Antibody Fv variants against a DUF2794 domain-containing protein

The target was a DUF2794 domain-containing protein from Hyphomicrobiales: MGGGPQPPRQKPFVGFDRRELNTILNLYGRKVASGEWRDYAMDFLKDRALFSIYKRASERPLYVIEKNPRLRNRQGQYMVTIEDGRVLKRGHELDTVLRVLELAVVR

The starting antibody Fv was: VH: QVQLQQSGPRLVRPSQTLSLTCAISGDSISTWERWWSWIRQSPSRGLEWLGRTAQYLFQINDYAVSVKSRITVNPDTSRNQFTLQLNSVTPEDTALYYCARLVRGESPRPLRYFDYWGQGTLVTVSS VL: QSALTQPASVSGSPGQSITISCTGTSSDVGVEDSVNWYQQHPDKAPKVLLYEVSKRPSGVSSRFSGSKSGNTASLTISGLQAEDQADYHCSSRESIFRYVFGGGTKLTVL

Here is the predicted structure of the unmutated complex.
Amino acid sequence: MGGGPQPPRQKPFVGFDRRELNTILNLYGRKVASGEWRDYAMDFLKDRALFSIYKRASERPLYVIEKNPRLRNRQGQYMVTIEDGRVLKRGHELDTVLRVLELAVVR
Amino acid sequence: QVQLQQSGPRLVRPSQTLSLTCAISGDSISTWERWWSWIRQSPSRGLEWLGRTAQYLFQINDYAVSVKSRITVNPDTSRNQFTLQLNSVTPEDTALYYCARLVRGESPRPLRYFDYWGQGTLVTVSS
Amino acid sequence: QSALTQPASVSGSPGQSITISCTGTSSDVGVEDSVNWYQQHPDKAPKVLLYEVSKRPSGVSSRFSGSKSGNTASLTISGLQAEDQADYHCSSRESIFRYVFGGGTKLTVL
């Protein structure tokens, strides 16, 4: 049998940079102030970063803002999905992609 | 192994600033995976969460509405500690103050519970 | 007025089982896996007893169990022992960065 188990290694993970996080948190702050959003979580994974938005502290987020660098040269590295997993908007520019969440407020 | 050690004055005069420090051993304040909080306890209010802080790219803070205009929680990464400042105190701020570590449960979820607590500091606000 | 409602006190004899309730709303206790329990002995800091309704941290006796139905969570202590005499606090997340606690329950072991 080959070698024994290797120790877990810290893998590189995808995170938000300072501008991305500031953009997301500014939007989040406005939505919290209006009472539309109630909580958030961040997850940094091997291939993507997630900012999950909750109306309730539940297992299912209302929206998920995703950054996936592998898609940067394809459909764009930024995406917003809704609770059931459907993509609301995808693109190369975070500000543009996040506008779908601003427009949902205007109703 | 994680230990939170509190320090700070126990008597503060009305209108002054209450300042407390929480030193962390067995963990690092410079991590996104855990946030650091202040909670106080009084006979009239029970346990009351005051605020939390994390250091990721920059300082991120969330404060309870009841104290938001008066509170500051600051991480100090060089000393592996964080502080509470509560301005313009009144006798109603008399309480037993705790620092605590805020963590997620077993699944990707919002930060949910406090697994390690400091020993507590009774702060009296009185002339 | 605590956000979560607990009985002020509960008593039991050694060996008995007792239950402490924690009632909130659909926005806190009613949310899946939102409820935690803390044990606090006199002059000591609270200590997490259960998290996510029913999960025990390492070192917590299996005599402590938790459940939830609707907007009410329950802590059950079986095989009651003298050292279980303490205050018990439930907590939950509420929206908008809020962590709310019950008023606490003083358990007296007779």

At the site, the heavy chain met a target helix around Leu21 and Leu25, and strand residues including Asp39, Met42 and Phe44. The light chain's contacts included target Arg38 and Tyr40. Residues are numbered sequentially along each chain, not by an antibody scheme. All structures and outcomes here were computed, not measured.

1. Heavy-chain Leu57Tyr lowered predicted affinity relative to the start. In CDR-H2, the leucine had rested against target Asp17 and Leu21, with a backbone hydrogen bond to Arg18. The variant could not be placed reliably, so crowding by the larger ring was only a possible explanation.

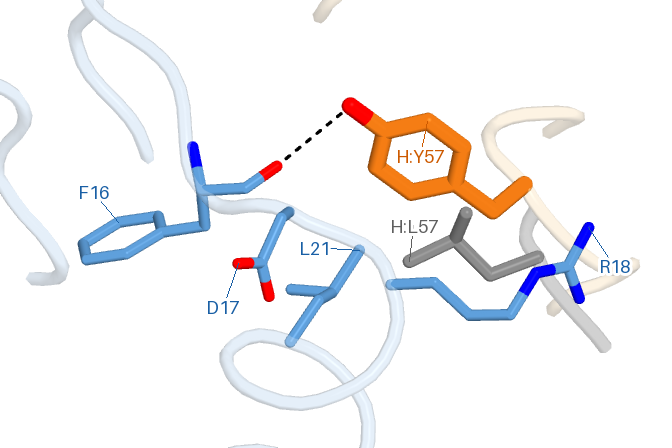
Heavy-chain Leu57Tyr, with the old side chain gray, the new one orange, and target Phe16, Asp17, Arg18 and Leu21 blue. Dashes in these pictures mark polar contacts in a single prediction; the text follows the consensus of the predictions, so the two can differ.

2. Heavy-chain Phe58Arg was predicted to destabilize the complex. The phenylalanine had lain along target helix residues Arg18, Leu21, Asn22 and Leu25. No trustworthy pose emerged for the variant, but a positive charge plausibly suited neither the leucines nor the target's own arginine.

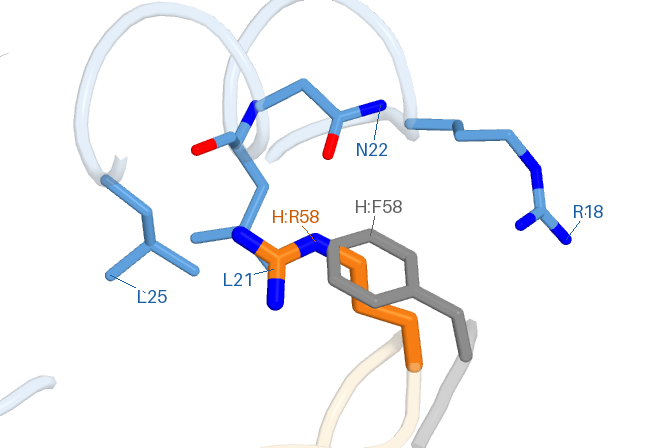
Heavy-chain Phe58Arg beside target Arg18, Leu21, Asn22 and Leu25.

3. With heavy-chain Trp32Tyr, in CDR-H1, predicted affinity fell. The tryptophan had covered target Met42 and Phe44. Tyrosine's hydroxyl may have suited that nonpolar patch poorly, though its placement was too uncertain to tell.

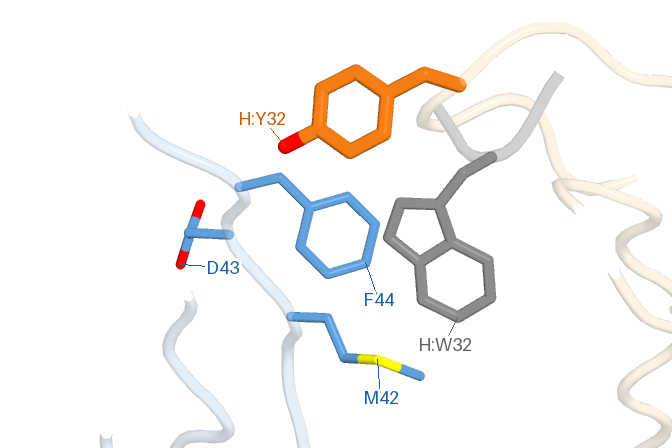
Heavy-chain Trp32Tyr with target Met42, Asp43 and Phe44.

4. Heavy-chain Tyr56Glu reduced predicted affinity, leaving the start as the running best. The CDR-H2 ring had touched target Leu21 and Phe44. The new pose was unresolved, but a carboxylate would be costly to bury against such hydrophobic partners.

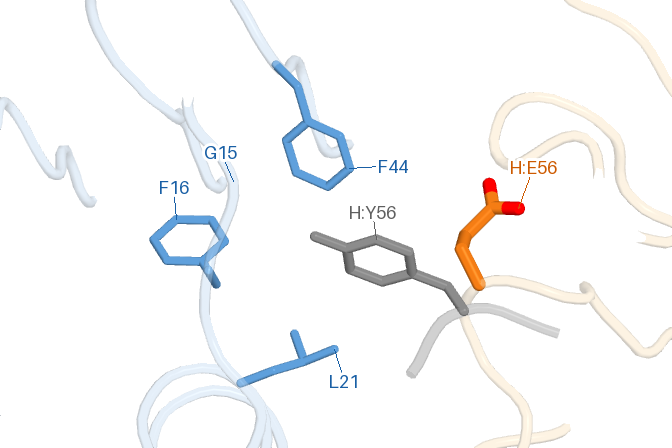
Heavy-chain Tyr56Glu with target Gly15, Phe16, Leu21 and Phe44.

5. Light-chain Glu94Asn raised predicted affinity and was carried forward. The mutation removed a negative charge from CDR-L3, though neither residue held a steady target contact. The pose shifted: heavy-chain Pro110 reached target Tyr40, while light-chain Val31 left target Ser58. The benefit was presumably indirect.

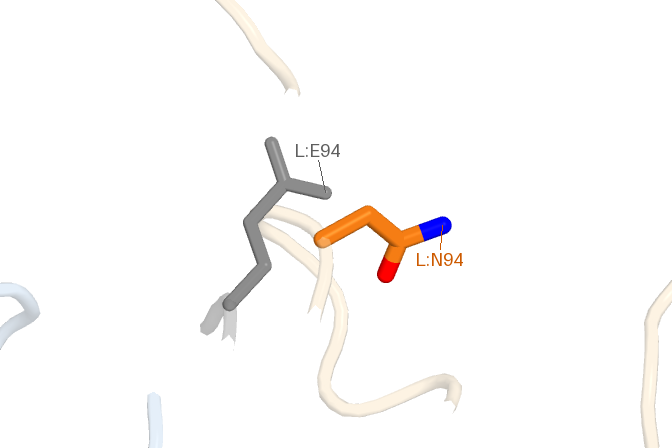
Light-chain Glu94Asn, with no target residue near enough to draw.

6. With heavy-chain Phe58Val, predicted affinity rose sharply, and the mutation joined the running best. Phenylalanine had touched target Arg18, Leu21 and Leu25, whereas valine kept just Leu25. As the pose moved, heavy-chain Trp35 met target Tyr40 and heavy-chain Leu57 met target Leu21, although heavy-chain Arg109 lost a hydrogen bond to the backbone of target Ser58. A smaller nonpolar side chain may have let its neighbors settle more closely.

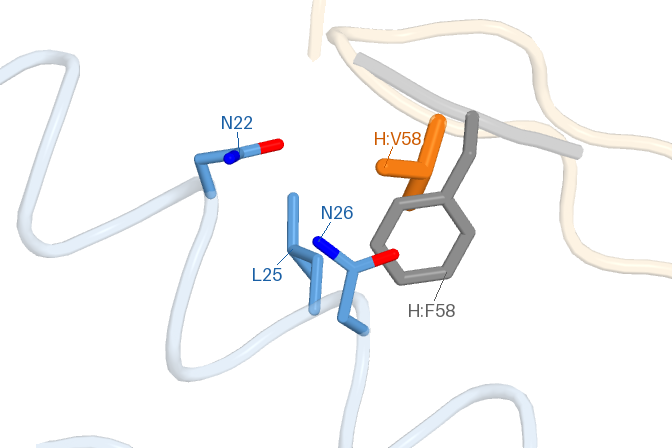
Heavy-chain Phe58Val beside target Asn22, Leu25 and Asn26.

7. Heavy-chain Ala54Leu was predicted to stabilize the complex and was kept. Alanine had made no lasting target contact, but leucine reached from CDR-H2 to target Tyr40, probably filling space beside the ring. Heavy-chain Trp32 also gained a backbone hydrogen bond to that tyrosine, while heavy-chain Leu57 lost target Leu21.

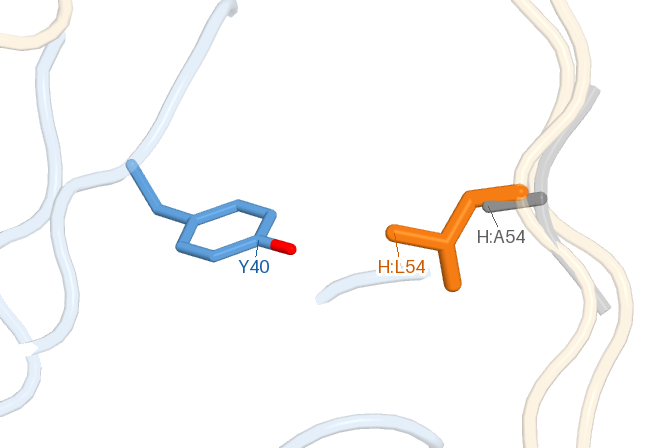
Heavy-chain Ala54Leu with target Tyr40.

8. Heavy-chain Ile60Ser caused a large fall in predicted affinity. Isoleucine had nestled among target Leu25, Tyr28, Gly29 and Val32, while the small, polar serine found no steady partner. The pose changed, and despite some new contacts, heavy-chain Arg52 lost its salt bridge to target Asp39, and packing on target Tyr40 and Phe44 diminished. The isoleucine appeared to anchor CDR-H2 on the helix.

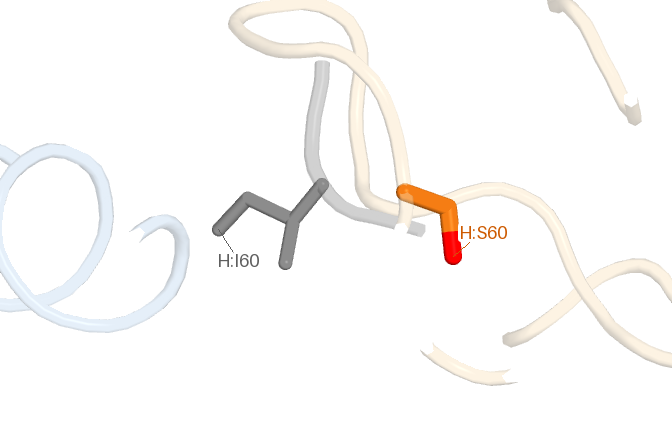
Heavy-chain Ile60Ser, with no target residue within drawing range.

9. Light-chain Ile96Asp left predicted affinity about the same and was not kept. Isoleucine had leaned on target Arg38. Aspartate only grazed it, forming no salt bridge despite the opposite charge. Elsewhere, heavy-chain Trp32 picked up target Pro5.

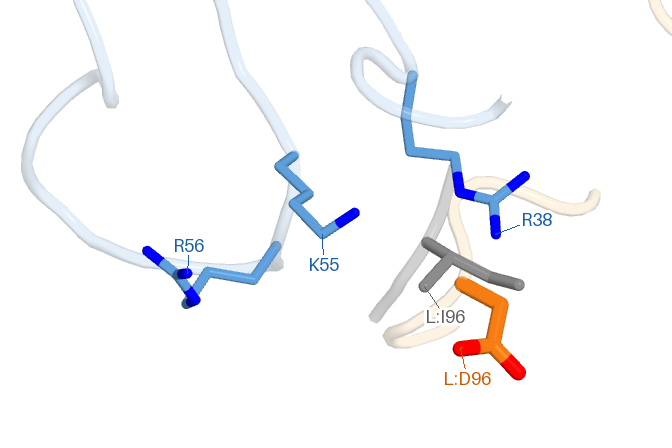
Light-chain Ile96Asp with target Arg38, Lys55 and Arg56.

10. After heavy-chain Trp32Leu, predicted affinity held steady, and the running best stood. Leucine kept target Met42, exchanged Phe44 for Leu21, and lost the backbone hydrogen bond to Tyr40. Heavy-chain Leu57 regained target Leu21 as heavy-chain Tyr56 left target Leu25. Nonpolar character may have mattered more than size, although the tyrosine of step 3 was tested in a different background.

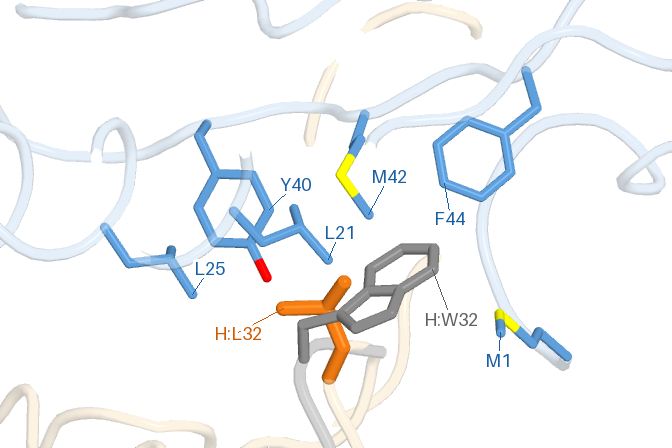
Heavy-chain Trp32Leu with target residues including Leu21, Tyr40, Met42 and Phe44.

11. Heavy-chain Val58Leu made no appreciable difference to predicted affinity, so valine stayed. Both side chains lay against target Leu25 and Asn26. Together with steps 2 and 6, this suggested a preference for a modest aliphatic group over an aromatic ring or a long, charged chain.

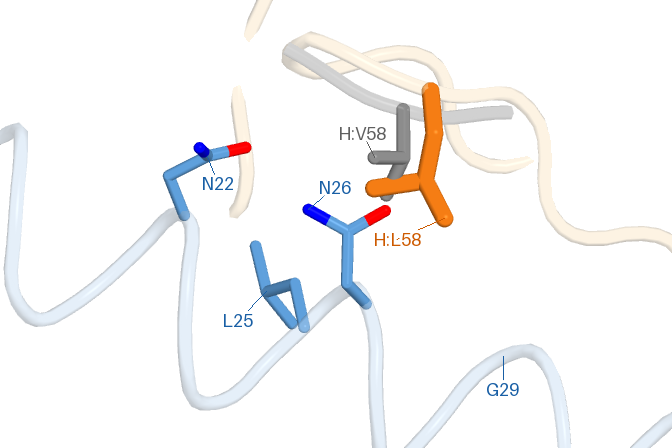
Heavy-chain Val58Leu beside target Asn22, Leu25, Asn26 and Gly29.

12. Heavy-chain Pro110Arg was predicted to destabilize the complex severely. The CDR-H3 proline had fitted against target Asp39, Tyr40, Ala41 and Tyr54, and arginine held none of them. Other losses included heavy-chain Leu54's contact with target Tyr40, and a salt bridge from light-chain Arg93 to target Asp39 did not compensate. Proline's compact ring probably supplied both close packing and loop rigidity.

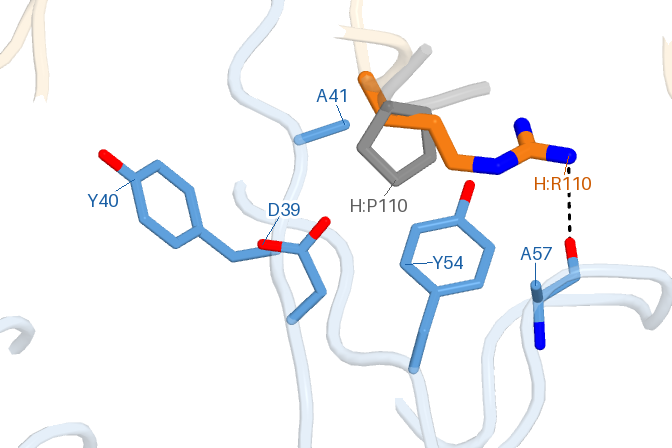
Heavy-chain Pro110Arg with target Asp39, Tyr40, Ala41, Tyr54 and Ala57.

13. With light-chain Arg93Thr, predicted affinity fell. In the running best the arginine only brushed target Ala57, as did its replacement. However, the pose shifted, and light-chain Phe97 lost target Asp39, Tyr54 and Arg56, while CDR-H3 gained target Ala57 and Ser58. The arginine may have helped position CDR-L3.

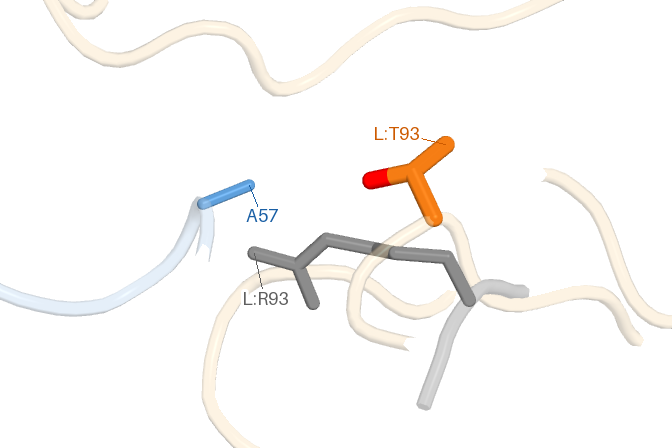
Light-chain Arg93Thr with target Ala57.

14. Light-chain Ser95Ala was essentially neutral for predicted affinity and was not retained. Both residues made a backbone-to-backbone hydrogen bond with target Ala57. That bond needed no side-chain hydroxyl, which probably explained the tolerance.

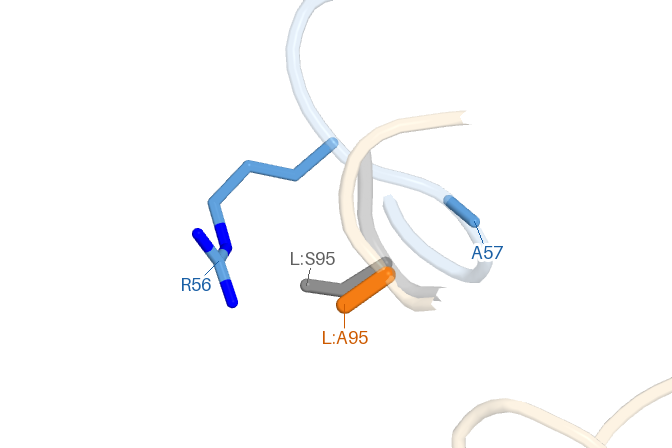
Light-chain Ser95Ala beside target Arg56 and Ala57.

15. Light-chain Phe97Glu scarcely changed predicted affinity, and phenylalanine remained. The ring had spanned target Arg38, Asp39 and Tyr54 through Ala57. Glutamate still touched both target arginines, adding a salt bridge to Arg56 and a hydrogen bond to the Ala57 backbone. These polar bonds, with new CDR-H3 contacts on the same target loop, apparently offset the lost packing.

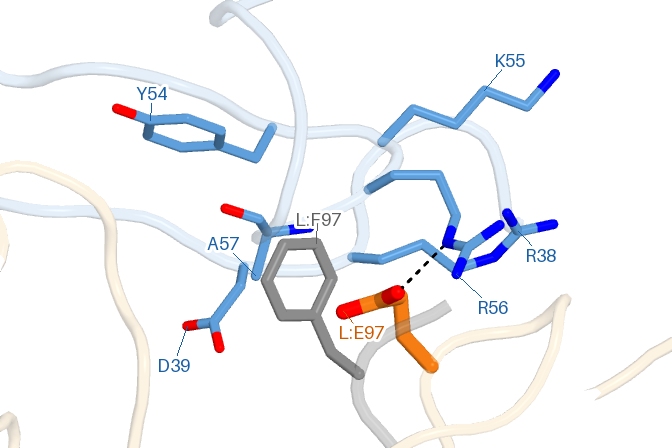
Light-chain Phe97Glu with target Arg38, Asp39 and Tyr54 through Ala57.

16. Heavy-chain Pro108Glu left predicted affinity roughly level and the running best unchanged. Either residue merely skimmed target Ala41, Asp43 and Tyr54. Unlike heavy-chain Pro110, this proline seemed to have little packing to lose.

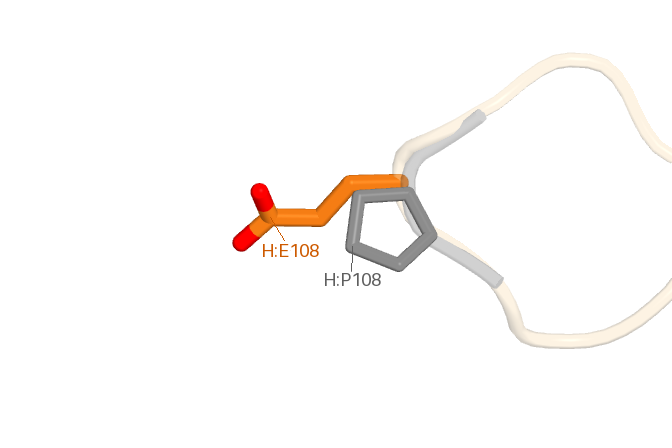
Heavy-chain Pro108Glu, with no target residue near enough to draw.

The best design overall was light-chain Glu94Asn + heavy-chain Phe58Val + heavy-chain Ala54Leu, with a confidently modelled interface and far higher predicted affinity than the start: VH: QVQLQQSGPRLVRPSQTLSLTCAISGDSISTWERWWSWIRQSPSRGLEWLGRTLQYLVQINDYAVSVKSRITVNPDTSRNQFTLQLNSVTPEDTALYYCARLVRGESPRPLRYFDYWGQGTLVTVSS VL: QSALTQPASVSGSPGQSITISCTGTSSDVGVEDSVNWYQQHPDKAPKVLLYEVSKRPSGVSSRFSGSKSGNTASLTISGLQAEDQADYHCSSRNSIFRYVFGGGTKLTVL

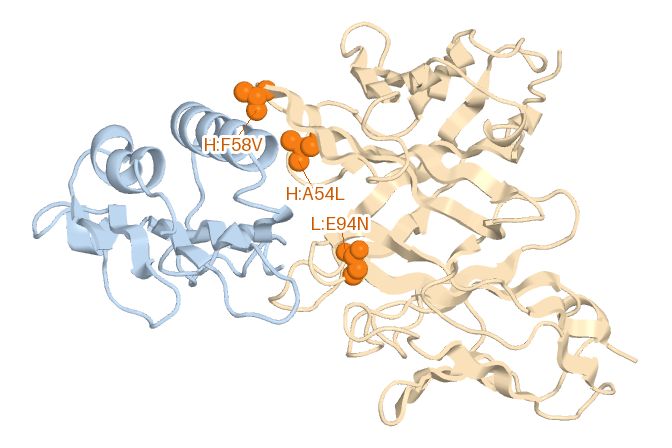
The whole final complex, with the target pale blue, the antibody pale orange, and side chains that differ from the start as orange spheres.

On the target helix, the predictions favored aliphatic side chains: isoleucine at heavy-chain 60, and valine or leucine at heavy-chain 58. Around target Tyr40, they favored heavy-chain Leu54 and the compact Pro110. Heavy-chain Tyr56, Leu57 and either tryptophan or leucine at 32 extended this packing. In the final model, heavy-chain Arg52 and Arg112 paired with target Asp39, and heavy-chain Arg104 with target Asp43, although no mutation tested those arginines.

On the light chain, the predictions preferred Arg93 and Asn94, probably indirectly, and tolerated the changes tried at 95 to 97, including acidic residues facing target arginines. On the heavy chain, they argued against the charged replacements tried at 56, 58 and 110, tyrosine at 32 or 57, phenylalanine at 58, and a small polar residue at 60.